# Mutating a nanobody against a viral ankyrin repeat protein

The target was an ankyrin repeat domain protein from unclassified viruses, possibly one domain of a longer chain. All structures and binding effects described here were computed, and none was measured.

Target sequence: MSAVQAIDAKKPLTTWDCTLAAEKGDLDQLRRLIDQGCPHNESASCQAAWRGDLATLQYLQAQGCAWTESTSAFAVAGNHFEALKWLVSQGCPIGMTTLNEVMAQNNTEMTLWVRNRIRSALQ

Starting nanobody (VHH): QVQLQESGGGLVQPGGSLRLSCAASGRISSNSRMSWFRQAPGKEREFVATATGGAGITFYADSVQGRFTVSRDNAKNTVYLQMNSLKPEDTAVYYCAITLLLSGGDVQTYWGQGTQVTVSS

Backbone model:
């Protein structure tokens, strides 16, 4: 594969480019960015989680994008119980940041679920 | 629907500090995010920091990590940006944004008019 002539590429891609695509729910743009070597970190997964966007979360997981307890907490912040359950089933961390967020949302079902998962993890 | 008013900008020497404020009016849901962006002359607008509406989970651009702190007072619908160790590269118009999560998964973002921060050697 010959290199594409670099004289047309003046703006380096940053983690914000991927994060913004995830925030907008534009999975096609996110795929194009990552194909071009766009860096990514947990901020993209946090925005997908905040939107409850499982398709984008699954794609980011496949690309090796990091996720942290912030990713679980963002799913709670967006009130996306199904996304939260999926993330945790895939090994996404859950802890006191997530608990504090769910209690701020006043969602009883999600709060009980989060408390049970944290209690299990402490054992 | 939502109006944002930034304040606190000004002229400061390198190494100095400024605190920006942004007050939102209108109905603000608990799952909203309030964020700071900036735009230097001739450059694209870039993300600076964000805070969620619940417990206040924060996230920062790499360029400001450790120097800037975002915080949010939900009772006042106000987000703050404490900027320490300012550099000439931080010179920009700083914009407040609030992003609301709508039904169906769409988002709606409202922008303030901006406040100028100038870091002059």
């Amino acid at each position: 594969m010959s290199a594409v002539q670099a004289i047309d590429a003046k703006k380096p891609l940053t983690t914000w480019d991927c994060t913004l695509a995830a925030e907008k729910g534009d999975l096609d743009q996110l795929r194009r960015l990552i194909d071009q070597g766009c860096p990514h970190n947990e901020s993209a997964s946090c925005q997908a989680a905040w939107r409850g966007d499982l398709a984008t979360l699954q794609y980011l997981q496949a690309q090796g994008c990091a996720w942290t307890e912030s990713t679980s907490a963002f799913a709670v912040a967006g009130n996306h119980f199904e996304a939260l359950k999926w993330l945790v089933s895939q090994g996404c961390p859950i802890g006191m940041t997530t608990l504090n967020e769910v209690m701020a949302q006043n969602n009883t079902e999600m709060t009980l679920w989060v408390r049970n998962r944290i209690r299990s993890a402490l054992q | 629907q939502v109006q944002l008013q930034e304040s606190g900008g000004g002229l400061v020497q390198p190494g100095g500090s400024l605190r920006l404020s942004c007050a939102a009016s209108g109905r603000i849901s608990s799952n909203s995010r309030m964020s700071w962006f900036r735009q230097a002359p001739g450059k694209e607008r870039e993300f600076v920091a964000t805070a969620t509406g619940g417990a206040g989970i924060t996230f920062y651009a790499d360029s400001v990590q450790g120097r800037f702190t975002v915080s949010r007072d939900n009772a006042k619908n106000t987000v703050y940006l404490q900027m320490n160790s300012l550099k000439p590269e931080d010179t920009a118009v700083y914009y407040c944004a609030i992003t609301l999560l709508l039904s169906g998964g769409d988002v709606q973002t409202y922008w303030g008019q901006g406040t100028q921060v100038t870091v002059s050697s």

Residues are numbered sequentially along each chain, without an antibody numbering scheme.

The starting design sat on a mostly helical face of the target. Target Trp50 was surrounded by the binder's Asn31 and Arg33 from CDR1 and Thr99, Leu101 and Val107 from CDR3. In CDR2, Thr52, Ala55 and Ile57 covered a patch around target Phe74 and Glu101, while Phe59 lay against target Glu42 and Ser43. From the framework, Phe37 and Phe47 rested on target Trp16, and Glu44 formed a salt bridge with target Lys11.

Each mutant was compared with the parent sequence, meaning the best design up to that point.

1. T99D in CDR3 was predicted to impair binding. Like the threonine, Asp99 lay against target Trp50, but it placed a negative charge near target Glu23. Elsewhere, binder Asn31 and Arg33 gained packing with target Gly78 and Glu23, respectively, and binder Glu44 lost its packing with target Lys11. Aspartate's short side chain may have left little freedom to ease the repulsion. Thr99 was kept.

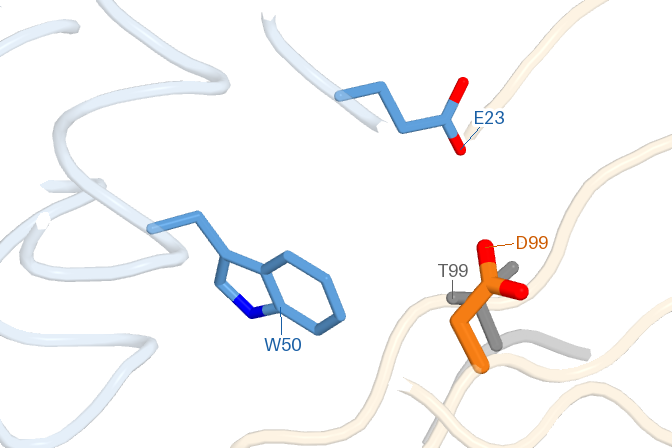
T99D beside target Glu23 and Trp50, with the old side chain in gray, the new one in orange and target residues in blue. Each close-up shows one of several predicted models, with close polar atoms joined by dashes; the discussion ignores those that don't recur across predictions.

2. R33E in CDR1 was predicted to destabilize the complex severely. Arg33 had formed a salt bridge with target Glu23, hydrogen-bonded to target Gln47 and leaned on target Trp50. The mutant could not be placed reliably on the target, so its contacts were unknown. A plausible cause was that reversing the charge turned attraction to Glu23 into repulsion. The mutation was dropped.

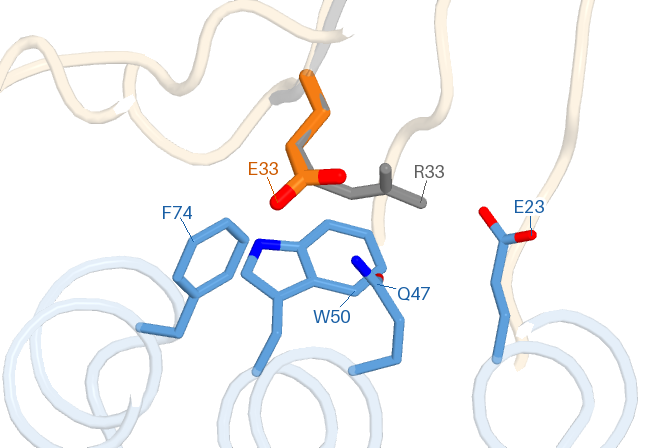
R33E, laid onto the parent's pose, with target Glu23, Gln47, Trp50 and Phe74.

3. R33Q, at the same position, was predicted to improve binding. Gln33 gave up the salt bridge but preserved the hydrogen bond to target Gln47 and the contact with target Trp50. Burying a charge costs favorable interactions with water, which a salt bridge does not always repay, so a neutral amide may have filled this site more cheaply. This mutant became the parent sequence.

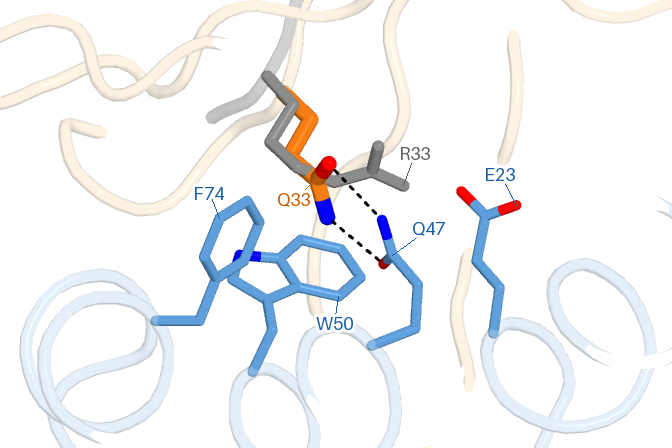
R33Q with target Glu23, Gln47, Trp50 and Phe74.

4. S30Y in CDR1 was predicted to be neutral. Ser30 only grazed target Gln105 in the parent, whereas tyrosine lay against target Asn79 and Gln105 and hydrogen-bonded to the former. Added contacts need not help, perhaps because these polar groups were served equally well by water. Serine stayed.

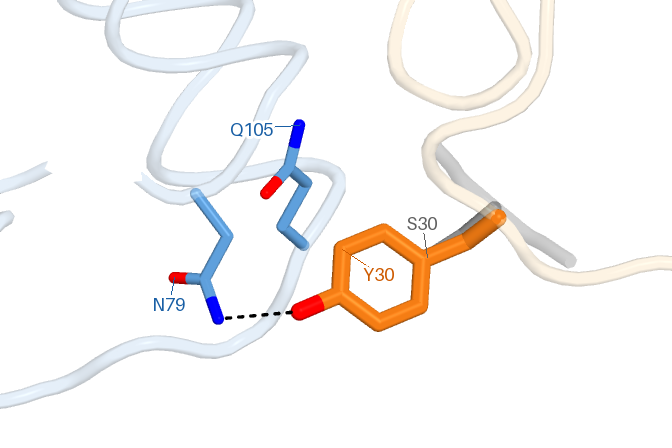
S30Y with target Asn79 and Gln105.

5. For I57Y in CDR2, the predicted effect was negative. Ile57 had nestled against target Ala73, Phe74 and Glu101. Tyrosine retained the first two but traded Glu101 for target Thr97, hydrogen-bonding to its backbone. The long, flat ring may have fitted this patch less well than a compact, branched side chain, and isoleucine was retained.

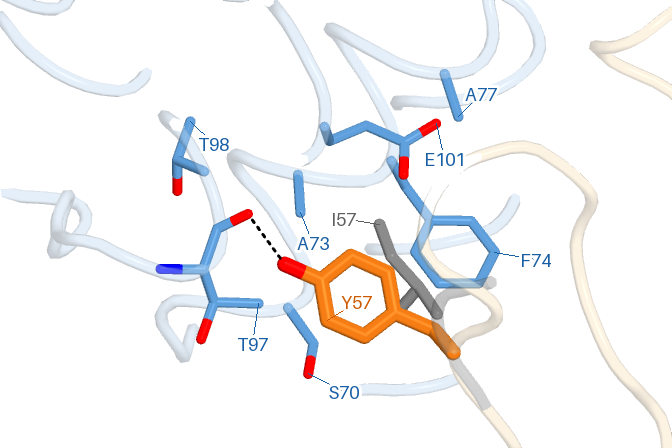
I57Y with target residues including Ala73, Phe74, Thr97 and Glu101.

6. N31S in CDR1 left predicted binding essentially unchanged. Both residues made a backbone hydrogen bond with target Trp50, and such a bond can be fairly indifferent to the side chain. The parent sequence stood.

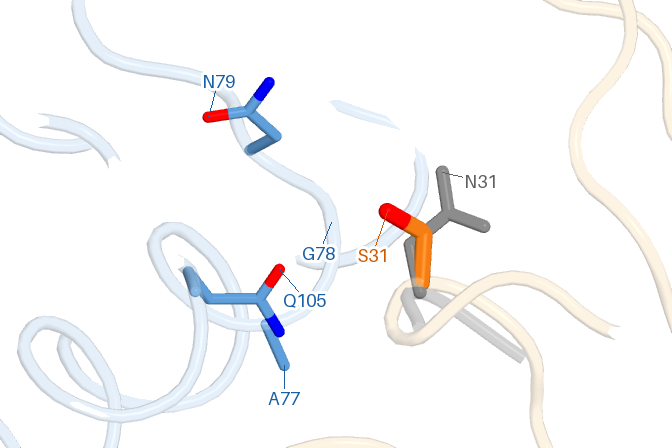
N31S with target Ala77, Gly78, Asn79 and Gln105.

7. With S30N in CDR1, the predicted effect was neutral. Serine had brushed target Gln105, and asparagine added only equally faint contacts with target Ala77 and Ala104. Binder Leu101 also lost its contact with target Gly78, at no evident net cost. The mutation was not adopted.

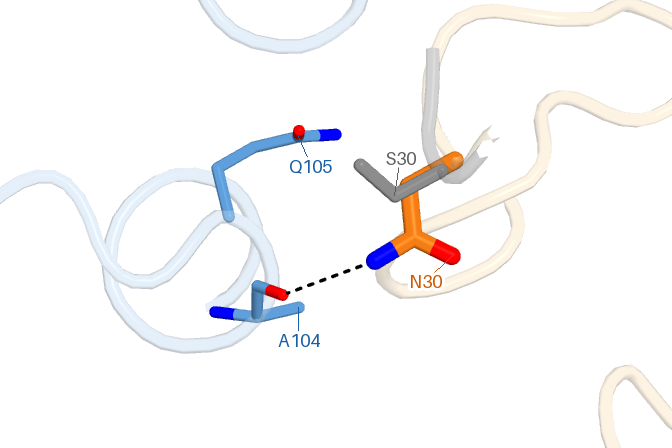
S30N with target Ala104 and Gln105.

8. L101S in CDR3 was predicted to be strongly deleterious. Leucine had spanned target Trp50, Arg51 and Gly78, but serine reached only Trp50. The nanobody shifted on the target, and its Glu44 lost the salt bridge to target Lys11. The hydrophobic bulk of Leu101 probably helped set the orientation of the whole binder, and it stayed in place.

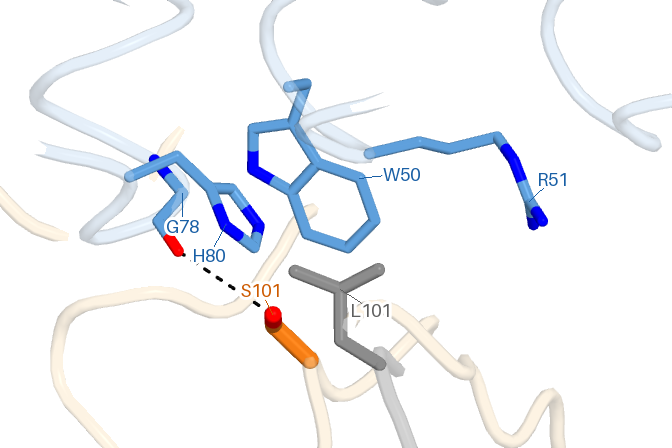
L101S with target Trp50, Arg51, Gly78 and His80.

9. D106R in CDR3 was predicted neither to improve nor to impair binding. Asp106 had made glancing contact with target Arg51, and arginine found no consistent partner. Unlike position 33, this site tolerated a charge reversal, probably because it lay at the rim of the interface. Aspartate was kept.

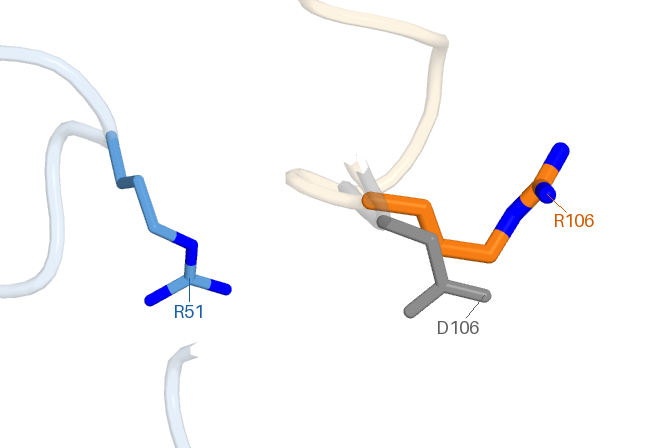
D106R with target Arg51.

10. L100Q in CDR3 had little predicted effect. Leucine and glutamine alike only skimmed target Trp50, suggesting that this side chain contributed far less than its neighbor Leu101. Binder Gly54 gained a backbone hydrogen bond with target Glu101, while Leu101 drew away from target Gly78. The parent sequence was unchanged.

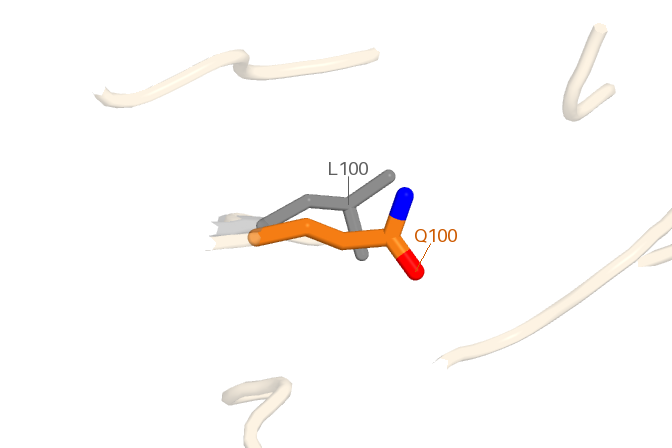
L100Q, with no target residue close enough to be drawn.

11. T52R in CDR2 was predicted to destabilize the complex. Threonine had rested on target Phe74 and Ala77, and arginine kept both while also reaching target Trp50. The contacts alone did not explain the loss, although a large charged group may have been costly to bury among these nonpolar residues. Thr52 remained.

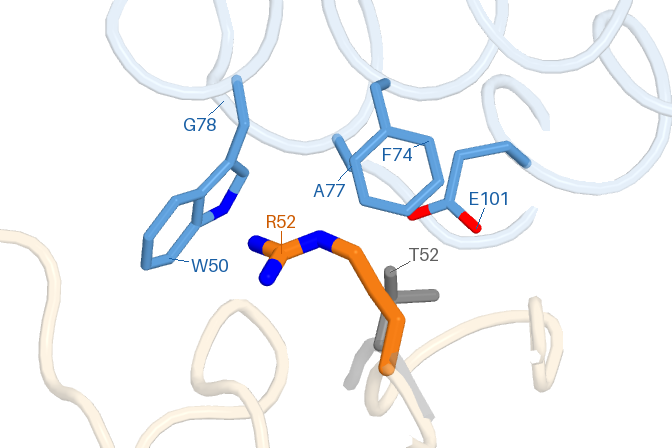
T52R with target residues including Trp50, Phe74 and Ala77.

12. I57F in CDR2 was predicted to be deleterious. Phenylalanine held on to target Ala73 and Phe74 and added target Ser70 and Thr97, but lost isoleucine's contact with target Glu101. Binder Ala55 also parted from target Asn100. Both aromatic replacements had now fared worse, which pointed to ring size or shape more than to tyrosine's hydroxyl. The mutant was set aside.

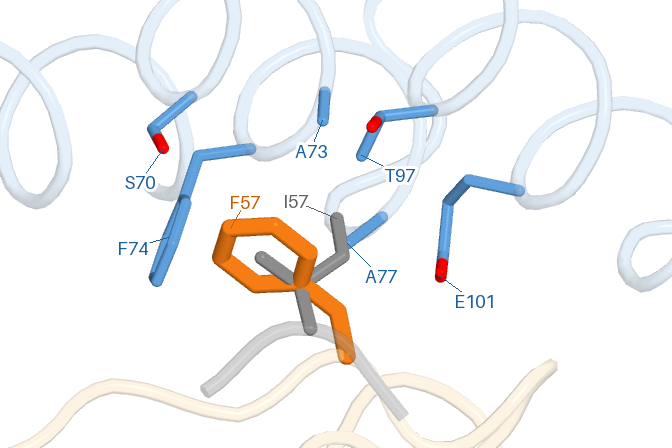
I57F with target residues including Ser70, Ala73, Phe74, Thr97 and Glu101.

13. T99E in CDR3 was predicted to be neutral. Glutamate lost threonine's contact with target Trp50 and, like aspartate, brought a negative charge near target Glu23. However, binder Ser30 gained hydrogen bonds with target Gln105, and binder Thr52 gained one with target Glu101. These bonds, or the more flexible side chain, may have offset the repulsion. The comparison with T99D was imperfect, since the parent now carried R33Q. Threonine was retained.

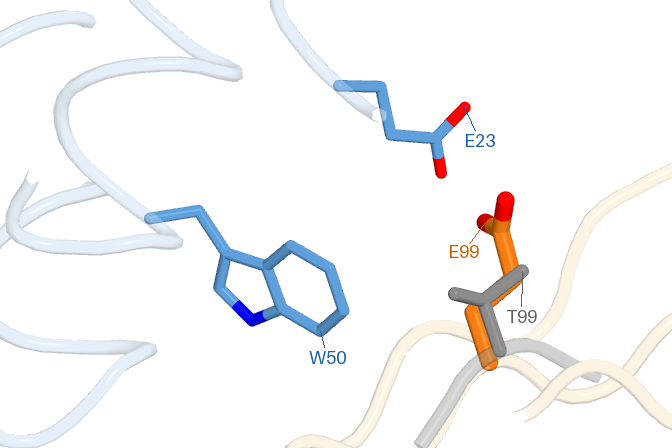
T99E with target Glu23 and Trp50.

14. G54V in CDR2 was predicted to stabilize the complex. Glycine had made only marginal contact with target Glu101, Ala104 and Gln105. Valine settled against Ala104 and made a backbone hydrogen bond with Glu101. Binder Val107 gained contact with target Lys24, while binder Ala55 and Leu101 lost theirs with target Asn100 and Gly78, respectively. A similar hydrogen bond had appeared with L100Q without net benefit, so the added nonpolar packing or a stiffer loop seemed the likelier cause. G54V joined R33Q in the parent sequence.

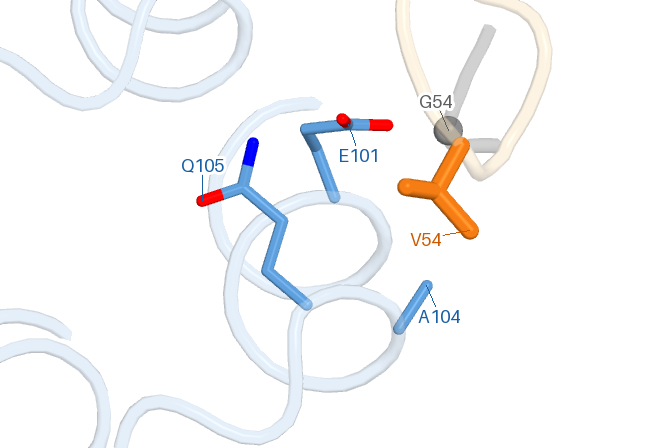
G54V with target Glu101, Ala104 and Gln105.

15. For F59M in CDR2, the predicted effect was positive. Phenylalanine had lain on the polar target residues Glu42 and Ser43. Methionine kept Ser43 and exchanged Glu42 for target Cys46 and Phe74, suggesting that its flexible chain reached a more hydrophobic spot than the rigid ring could. Binder Thr52 gained packing with target Ala77, while binder Ala55, Ile57 and Val107 lost packing with target Glu101, Thr97 and Lys24, respectively. The mutation was carried forward.

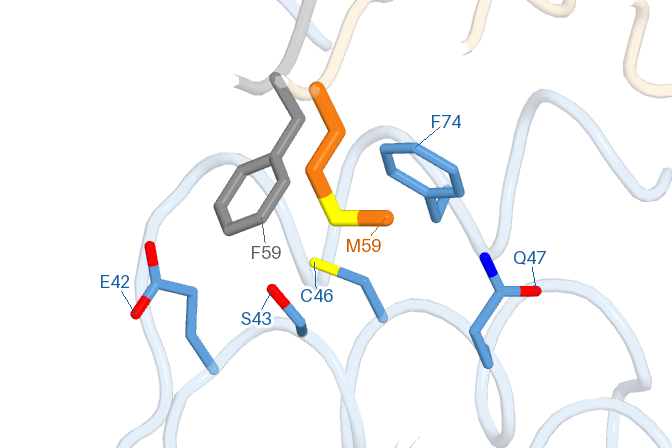
F59M with target Glu42, Ser43, Cys46, Gln47 and Phe74.

The best design combined R33Q, G54V and F59M. It was predicted to bind far better than the starting nanobody, and its interface was modelled with confidence.

Final sequence: QVQLQESGGGLVQPGGSLRLSCAASGRISSNSQMSWFRQAPGKEREFVATATGVAGITMYADSVQGRFTVSRDNAKNTVYLQMNSLKPEDTAVYYCAITLLLSGGDVQTYWGQGTQVTVSS

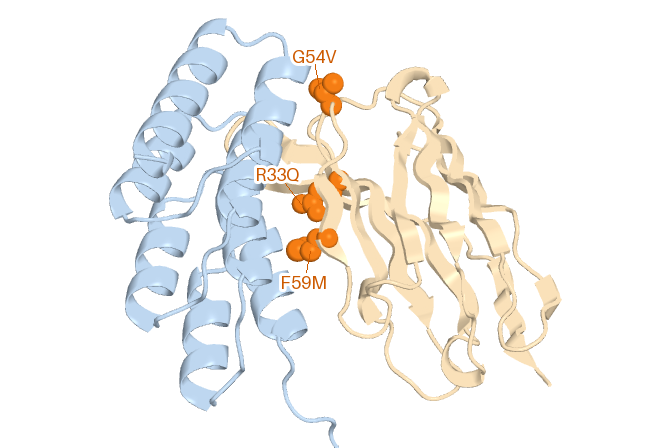
The whole final complex, with the target in pale blue, the binder in pale orange and the side chains changed by R33Q, G54V and F59M as orange spheres.

Overall, the predictions favored a binder that enclosed target Trp50 and covered the patch around target Phe74. At Trp50, this meant a hydrophobic leucine at binder position 101 and a neutral, hydrogen-bonding glutamine at 33, supported by binder Thr99 and Val107. Across the Phe74 patch and toward target Ala104, they favored modestly sized, uncharged CDR2 side chains: threonine at 52, valine at 54, isoleucine at 57 and flexible methionine at 59. Binder positions 30, 31, 100 and 106 tolerated the replacements tried but gained nothing from them. The predictions argued against glutamate at 33 or aspartate at 99, both near target Glu23, and against aromatic rings at 57, arginine at 52 and a small polar residue at 101.